How can an antibody grip a surface where greasy side chains lie among charged ones and backbone groups need hydrogen-bond partners? That is the problem posed by this site on a Rieske domain-containing protein from Roseivirga.

Target: MGSAYRRVKIFNSQSAMEQVFVEKAIRVLRVGEQKVCLAKTKGEFFAFEALCPHQKQPLSEGSLNAFEEIICPLHFYRFNLKTGQEANRLCQDLKTFPLEIEADGVYVRVY

Starting antibody Fv: VH: QVQLVQSGAEVKKPGSSVKVSCKASGGTFDDVLLSWVRQAPGQGLEYLGYILPDDGATRYNQKFKGRVTITADKSTSTAYMELSSLRSEDTAVYYCARGLSYYYYFDNKTYWGQGTMVTVSS VL: DVVMTQSPLSLPVTLGQPASISCRSSQSREYPYIEPYPYWFQQRPGQSPRRLIYKNYHRDSGVPDRFSGSGSGTDFTLKISRVEAEDVGVYYCMQDLQPPYTFGQGTKLEIK

A model of the two together, with the target as the first chain:
């Protein structure tokens, strides 16, 4: 029925997540059969699809800039971490996933 | 350019403590995670814990809970690892190292001290 | 703790031939979803260890391109395309997913 999603608890607390991330770290999570990148920048966390929409370059090998964008290392496309939009609109948007930080854990919604 | 120089070899009796120093030179000290790793004779590497000298944050291997203490002195760029209640199985070469993990680095390079042999015998 | 299991533990290789070292990660109870991309270290006889590979895919500066990492999930491999005399030593994989960080048991590479 329409756009179903899975809500998956990926950390038992915000503190547990904070312990494995420094600023600008990018880690790959396996959520079911899906790979999700989780990145920290400016103290905030962002989840997005692991492969660049253009040519499937792993984004865990990319970089984060001061404008909260993930930069694909292959062709240097820049994707906004909040919206998924490529900075110059030269390829399709990066799929992003909501993170929900709750008293009992951190959840990601994957589609 | 970064160098880690450790204190000299020690011979200790069971039940005593040892404190190994690791002095860093060349590059920054405060904002780089510094690790301690040991290697018993003929055995593999075993992680003890780390310190981030900037704020003194530490994390220890629970196998050594209560026996290992890692500290740092920013004014001398020196880290210390103290292991208490020594046993014969603590006989090992003890290394300090930085840059082991990509996520806790400043220049994405690794550096190891020369190692300190600690022998525990009666 | 995350357990890193290496195989083989002893690896005699003819000079100039390829070598492969396997490393398998156990499931983390605290961080079950994070990919356990390993680090690979080399320890030559009588020397401190050095890092060769970080995050499975990336060679450290100054590491020859005959060294490479591969694998995914929990099963990873260090490959040496052509073994040279200076490659003699013990190789370790390491996880940095969950403290305490842990090493595999080591693989002793020798020229036969």
């Amino acid at each position: 029925m329409g756009s179903a999603y899975r809500r998956v608890k990926i950390f038992n607390s915000q503190s547990a997540m904070e312990q494995v991330f420094v600023e600008k770290a990018i880690r790959v999570l396996r959520v079911g059969e899906q790979k999700v990148c989780l990145a920290k920048t400016k103290g905030e966390f962002f989840a997005f699809e692991a492969l660049c929409p253009h040519q499937k370059q792993p984004l865990s090998e990319g970089s984060l800039n001061a404008f909260e964008e993930i930069i694909c290392p292959l062709h240097f496309y820049r994707f906004n971490l909040k919206t998924g939009q490529e900075a110059n609109r030269l390829c399709q948007d990066l799929k992003t996933f909501p993170l929900e930080i709750e008293a009992d854990g951190v959840y990601v919604r994957v589609y | 350019q970064v160098q880690l120089v450790q204190s000299g070899a020690e011979v200790k009796k069971p039940g005593s403590s040892v404190k190994v120093s690791c002095k860093a030179s060349g590059g920054t000290f405060d904002d780089v995670l510094l690790s301690w790793v040991r290697q018993a004779p003929g055995q593999g590497l075993e992680y003890l814990g780390y310190i981030l000298p900037d704020d003194g944050a530490t994390r220890y291997n629970q196998k050594f809970k209560g026996r290992v203490t890692i500290t740092a002195d920013k004014s001398t760029s020196t880290a210390y690892m103290e292991l208490s209640s020594l046993r014969s199985e603590d006989t090992a070469v003890y290394y300090c190292a930085r840059g082991l993990s990509y996520y806790y680095y400043f220049d994405n390079k690794t550096y190891w001290g020369q190692g300190t042999m600690v022998t525990v015998s009666s | 703790d995350v357990v890193m299991t290496q195989s083989p533990l002893s690896l005699p290789v003819t000079l100039g031939q390829p070598a492969s070292i396997s490393c398998r990660s156990s499931q983390s109870r605290e961080y079950p979803y994070i990919e356990p991309y390993p680090y690979w270290f080399q320890q030559r006889p009588g020397q401190s260890p050095r890092r060769l590979i970080y995050k499975n895919y990336h060679r450290d500066s100054g590491v020859p391109d005959r060294f490479s990492g591969s694998g995914s999930g929990t099963d990873f491999t260090l490959k040496i395309s052509r073994v040279e005399a200076e490659d003699v030593g013990v190789y370790y994989c390491m996880q940095d997913l969950q403290p305490p960080y842990t090493f595999g048991q080591g693989t002793k590479l020798e020229i036969k």

Every structure and outcome here comes from computation, with no assay behind it. Binder residues are labelled heavy or light, and numbering is sequential along each chain. Each mutant is made from the current lead and compared with it.

## Light 31

Q: Is the light Y31I mutant a poorer binder than the starting design?

A: Yes, it is predicted to be far poorer. The tyrosine, in CDR-L1, rests against target F11, A16 and V20 and hydrogen-bonds to the A16 backbone. Isoleucine lacks both ring and hydroxyl, a plausible cause, though the mutant cannot be placed reliably.

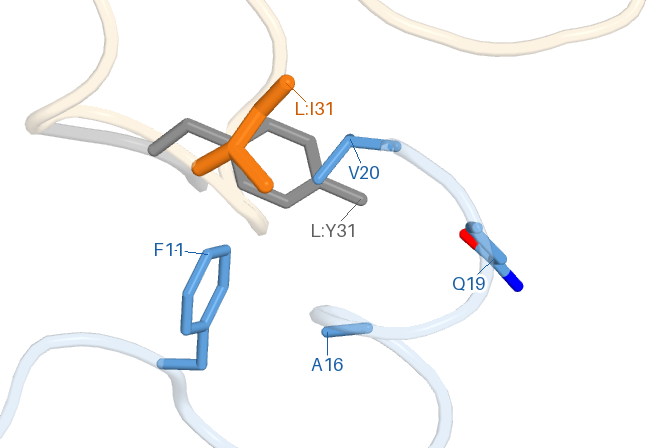
Light Y31I is shown near target F11, A16, Q19 and V20, with the old side chain gray, the new one orange and the target blue. Dashes in these pictures mark polar contacts in a single prediction; only those that persist from model to model count as bonds in the text.

## Light 31 and 34

Q: Plainly, does light Y31N/I34T help or harm binding?

A: It harms predicted binding greatly. Light I34 normally lies against target F11, R27 and L29, so both changes put small polar groups where larger side chains cover a mostly greasy patch. The new pose is uncertain, and the threonine's share of the loss is unknown.

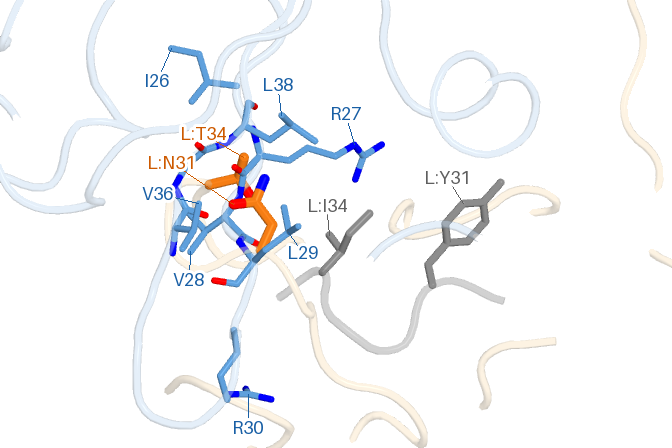
Light Y31N/I34T is laid onto the earlier pose, near target I26 through R30.

## Light 35

Q: Would ordering light E35I give me a better binder?

A: Yes, a far better one by prediction, and it becomes the current lead. Isoleucine gives up a salt bridge to target R30, keeps the backbone hydrogen bond with V28, and extends the packing from V28 and R30 to L29 and K35. Light H58 also gains a hydrogen bond to target E61. Nonpolar coverage of this strand seems worth more than the charge pair.

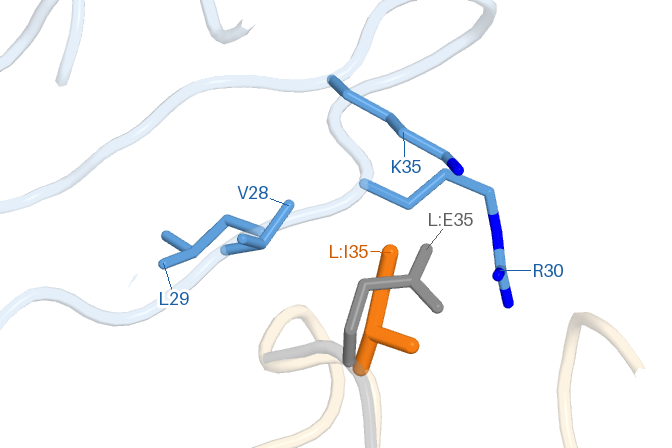
Light E35I is shown with target V28, L29, R30 and K35.

## Heavy 59 and light 33

Q: Gain, loss or no change from heavy R59Y/light Y33W?

A: Essentially no predicted change, so the lead stays. Tryptophan keeps the tyrosine's contacts with target V8, I10, L29 and R30 and adds a hydrogen bond to the K9 backbone. However, heavy 59 leaves target Q19, and light Y37 loses its bond to target K35. These effects may cancel.

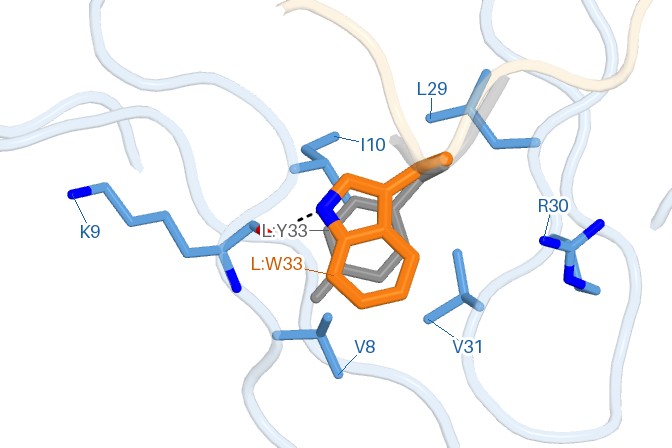
Light Y33W is shown with target V8, K9, I10, L29 and R30.

## Light 34 and 35

Q: Is light I34Y/I35V a poorer binder than the current lead?

A: Yes, far poorer in the prediction. The two isoleucines cover target F11, R27 through R30, and K35. Tyrosine may be too bulky at light 34, but without a dependable pose or separate mutants, neither change can take the blame.

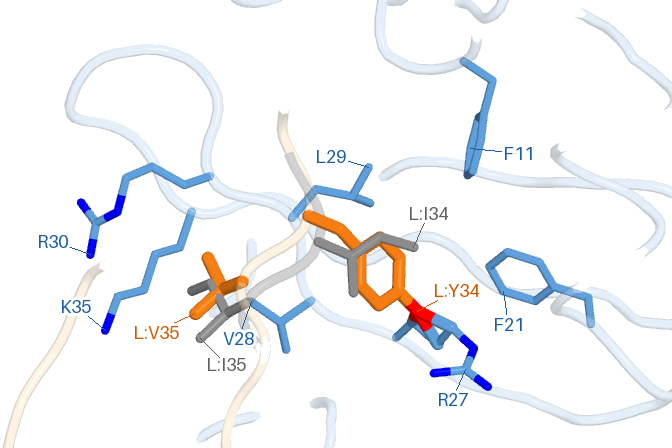
Light I34Y/I35V is shown with target F11, F21, R27 through R30, and K35.

## Heavy 54 and light 33

Q: Does heavy D54E/light Y33H help or harm?

A: It helps predicted binding, and both changes carry forward. Histidine gives up target V8 but stays against I10 and L29, keeps the main-chain pairing with R30, and adds hydrogen bonds to the K9 and R30 backbones. A compact polar ring may suit these strands, although its effect is not isolated. Heavy 54 has no lasting contact in either form, and heavy R59 slips off target Q19.

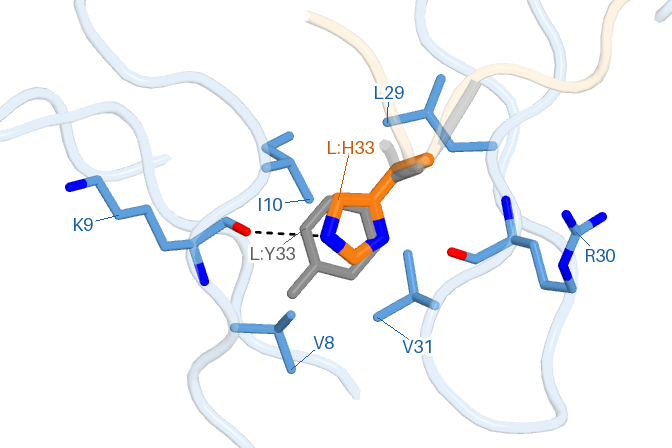
Light Y33H is shown with target V8, K9, I10, L29 and R30.

## Heavy 104 and light 96

Q: Would heavy Y104M/light D96R give me a better binder than I have now?

A: No, a far worse one is expected. Heavy 104 loses its faint contact with target V22, K24 and R27, while heavy Y102 and Y105 gain contact with target R27 and K24, respectively. Light 96 keeps its backbone bond to target R27. Bringing positive charge near that arginine may be costly, but the contacts do not settle it.

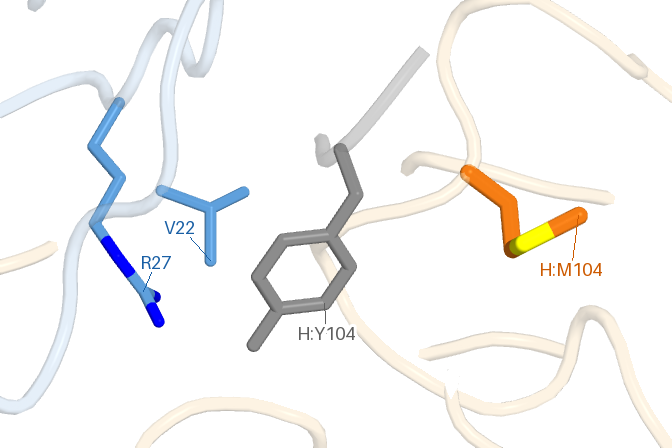
Heavy Y104M is shown with target V22 and R27.

## Heavy 103 and 104

Q: Gain, loss or no change from heavy Y103V/Y104F?

A: No real change is predicted, and neither is kept. Heavy 103 lets go of target I26 and R27, while the previously loose heavy 104 settles against target A25 and I26. One CDR-H3 ring may be standing in for another.

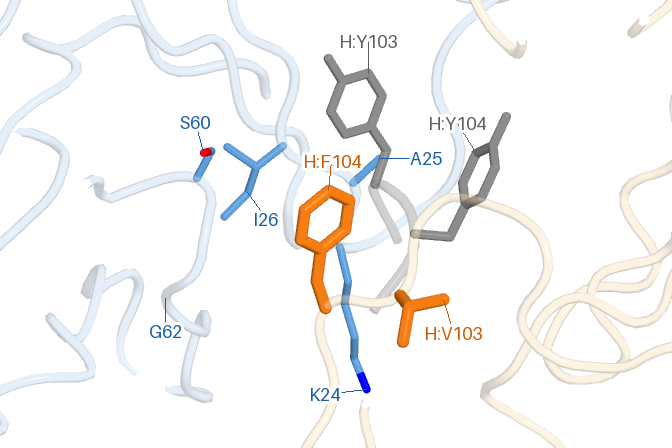
Heavy Y103V/Y104F is shown near target K24, A25 and I26, with the old binder laid onto the new pose.

## Heavy 106

Q: Is heavy F106Y a poorer binder than the current lead?

A: No, it is modelled as roughly equivalent, and the lead stays. Phenylalanine touches target S63, whereas tyrosine finds no stable partner, suggesting that this contact matters little.

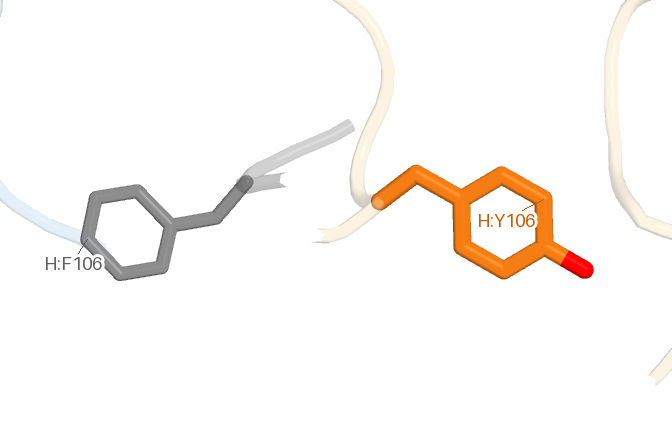
Heavy F106Y is shown with the old binder laid onto the new pose and no target residue close enough to draw.

## Heavy 110 and light 38

Q: Plainly, does heavy T110S/light P38V help or harm?

A: It helps, by prediction, and becomes the current lead. Neither position holds the target before or after. Elsewhere, heavy L33 and Y50 meet target V22, and heavy R59 regains target Q19. Light I34 leaves target L29, and light Y37 leaves target V28 and K35. The benefit is probably indirect, perhaps through loop shape.

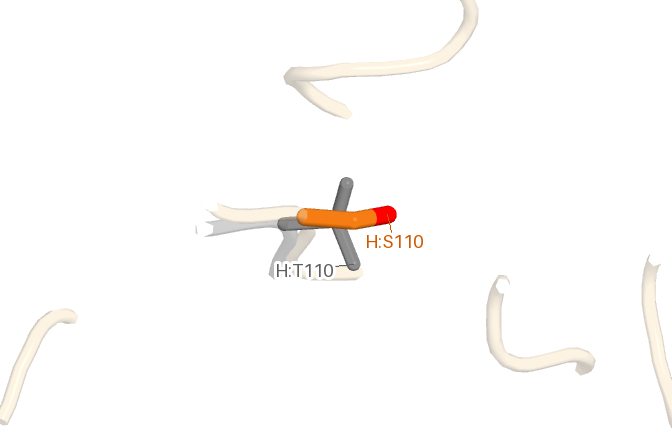
Heavy T110S is shown with no target residue close enough to draw.

## Heavy 50, light 31 and 35

Q: Would ordering heavy Y50F/light Y31L/light I35M get me a better binder?

A: No, a worse one is predicted. Heavy 50 and light 35 keep their contacts, but light L31 retains only target F11, losing A16, V20 and the backbone hydrogen bond. That loss is the likeliest cause, and new polar contacts to target S60 and R27 do not compensate.

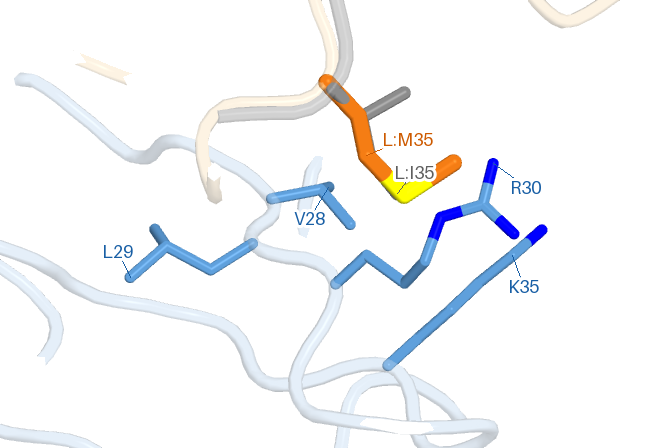
Light I35M is shown with target V28, L29, R30 and K35.

## Heavy 102 and 104, light 35

Q: Gain, loss or no change from heavy Y102S/heavy Y104K/light I35V?

A: A predicted gain, and all three carry forward. Heavy 104 trades contact with target K24 for packing against V22 and a hydrogen bond to the E23 backbone, which suits lysine's long stem and polar tip. Heavy 102 sheds only glancing contacts, and light V35 holds target V28 through R30 while losing K35. Light I34 replaces light H33 against target L29, and heavy Y103 gains target R27. No single change can be credited.

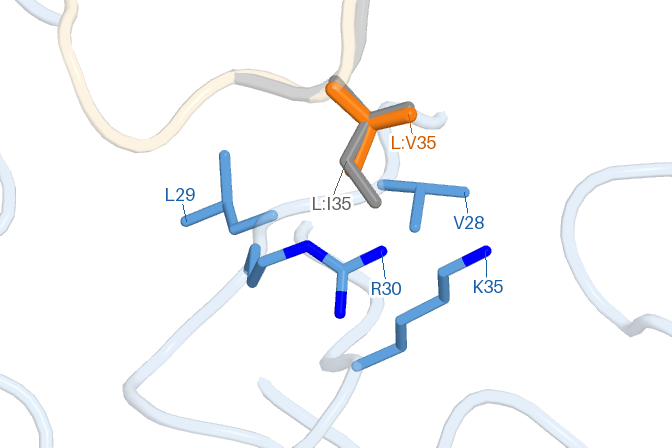
Light I35V is shown with target V28, L29, R30 and K35.

## Heavy 104 and 106, light 31

Q: Is heavy K104Y/heavy F106R/light Y31V a poorer binder than the current lead?

A: Yes, its computed binding is far poorer. Light V31 reaches target F11 and V20 but loses A16 and its hydrogen bond. Heavy Y104 exchanges target V22 and E23 for K24, and heavy R106 brings like charge near that same lysine. All three may hurt, despite a new salt bridge from heavy E54 to target K24.

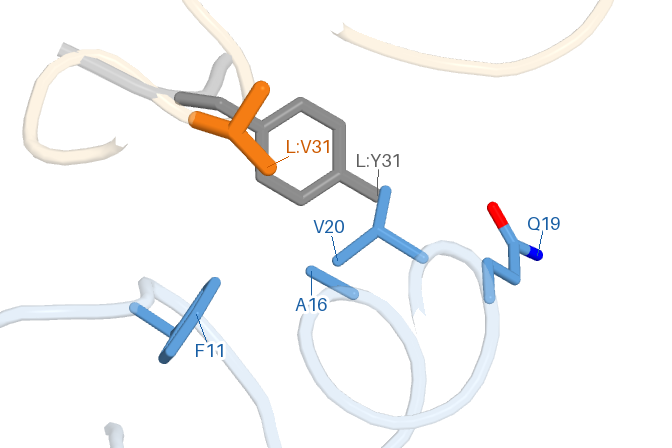
Light Y31V is shown with target F11, A16, Q19 and V20.

## Heavy 104 and light 34

Q: Does heavy K104Y/light I34L help or harm?

A: It harms modelled binding. Leucine adds target F11 and R27 to the existing V20 and L29 contacts. Tyrosine touches target V22 and K24 but drops the E23 backbone bond. The lost bond or leucine's different branching may outweigh the broader contact.

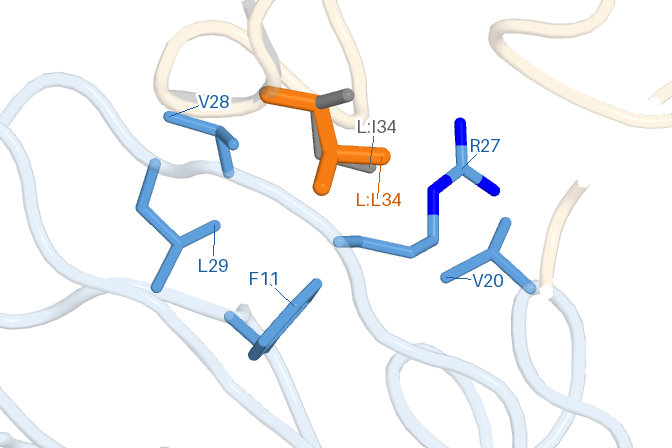
Light I34L is shown with target F11, V20, R27, V28 and L29.

## Heavy 59

Q: Would ordering heavy R59F give me a better binder?

A: No, the prediction is a worse one. Arginine now hydrogen-bonds to the backbone of target E18, Q19 and F21, which phenylalanine's ring cannot do. Heavy L33 and Y50 also leave target V22, and light I34 leaves target V20. Despite some new contacts elsewhere, this suggests that the arginine anchors the surrounding packing.

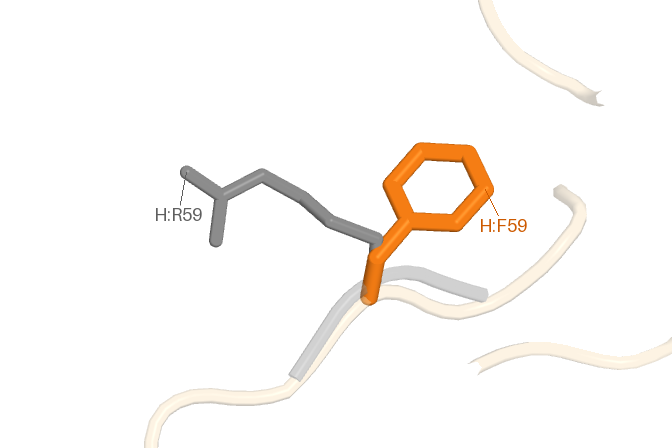
Heavy R59F is shown with the old binder laid onto the new pose and no target residue close enough to draw.

## What this target wants

The best design carries heavy D54E/Y102S/Y104K/T110S and light Y33H/E35V/P38V, and is predicted to bind far better than the start.

Its sequence: VH: QVQLVQSGAEVKKPGSSVKVSCKASGGTFDDVLLSWVRQAPGQGLEYLGYILPEDGATRYNQKFKGRVTITADKSTSTAYMELSSLRSEDTAVYYCARGLSSYKYFDNKSYWGQGTMVTVSS VL: DVVMTQSPLSLPVTLGQPASISCRSSQSREYPHIVPYVYWFQQRPGQSPRRLIYKNYHRDSGVPDRFSGSGSGTDFTLKISRVEAEDVGVYYCMQDLQPPYTFGQGTKLEIK

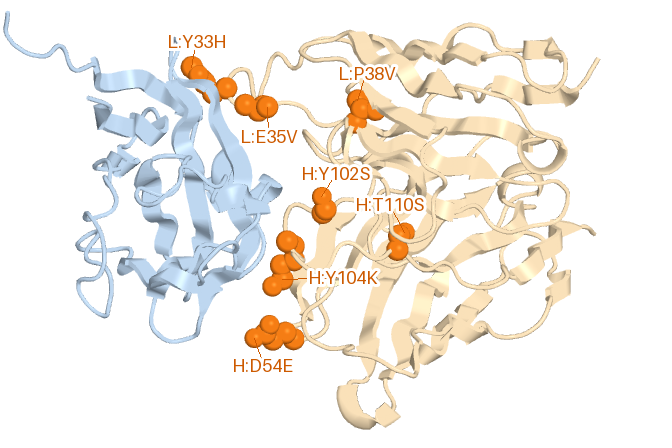
The final complex shows the target in pale blue, the binder in pale orange and side chains that differ from the start as orange spheres.

The predictions favor a CDR-L1 that combines backbone hydrogen bonds with nonpolar cover. That means tyrosine at light 31 against target F11, A16 and V20, and a hydrogen-bonding ring such as histidine at light 33. Isoleucine at light 34 and isoleucine or valine at light 35 cover the strand around target L29.

On the heavy chain, they favor R59 and probably K104 as donors to the target backbone, L33, Y50 and L52 around target V22, and an aromatic ring near target A25 through R27. They disfavor smaller residues at light 31, glutamate at light 35 and phenylalanine at heavy 59. Replacing light I34 or putting arginine at light 96 or heavy 106 also looks unfavorable, though that evidence comes only from combined changes.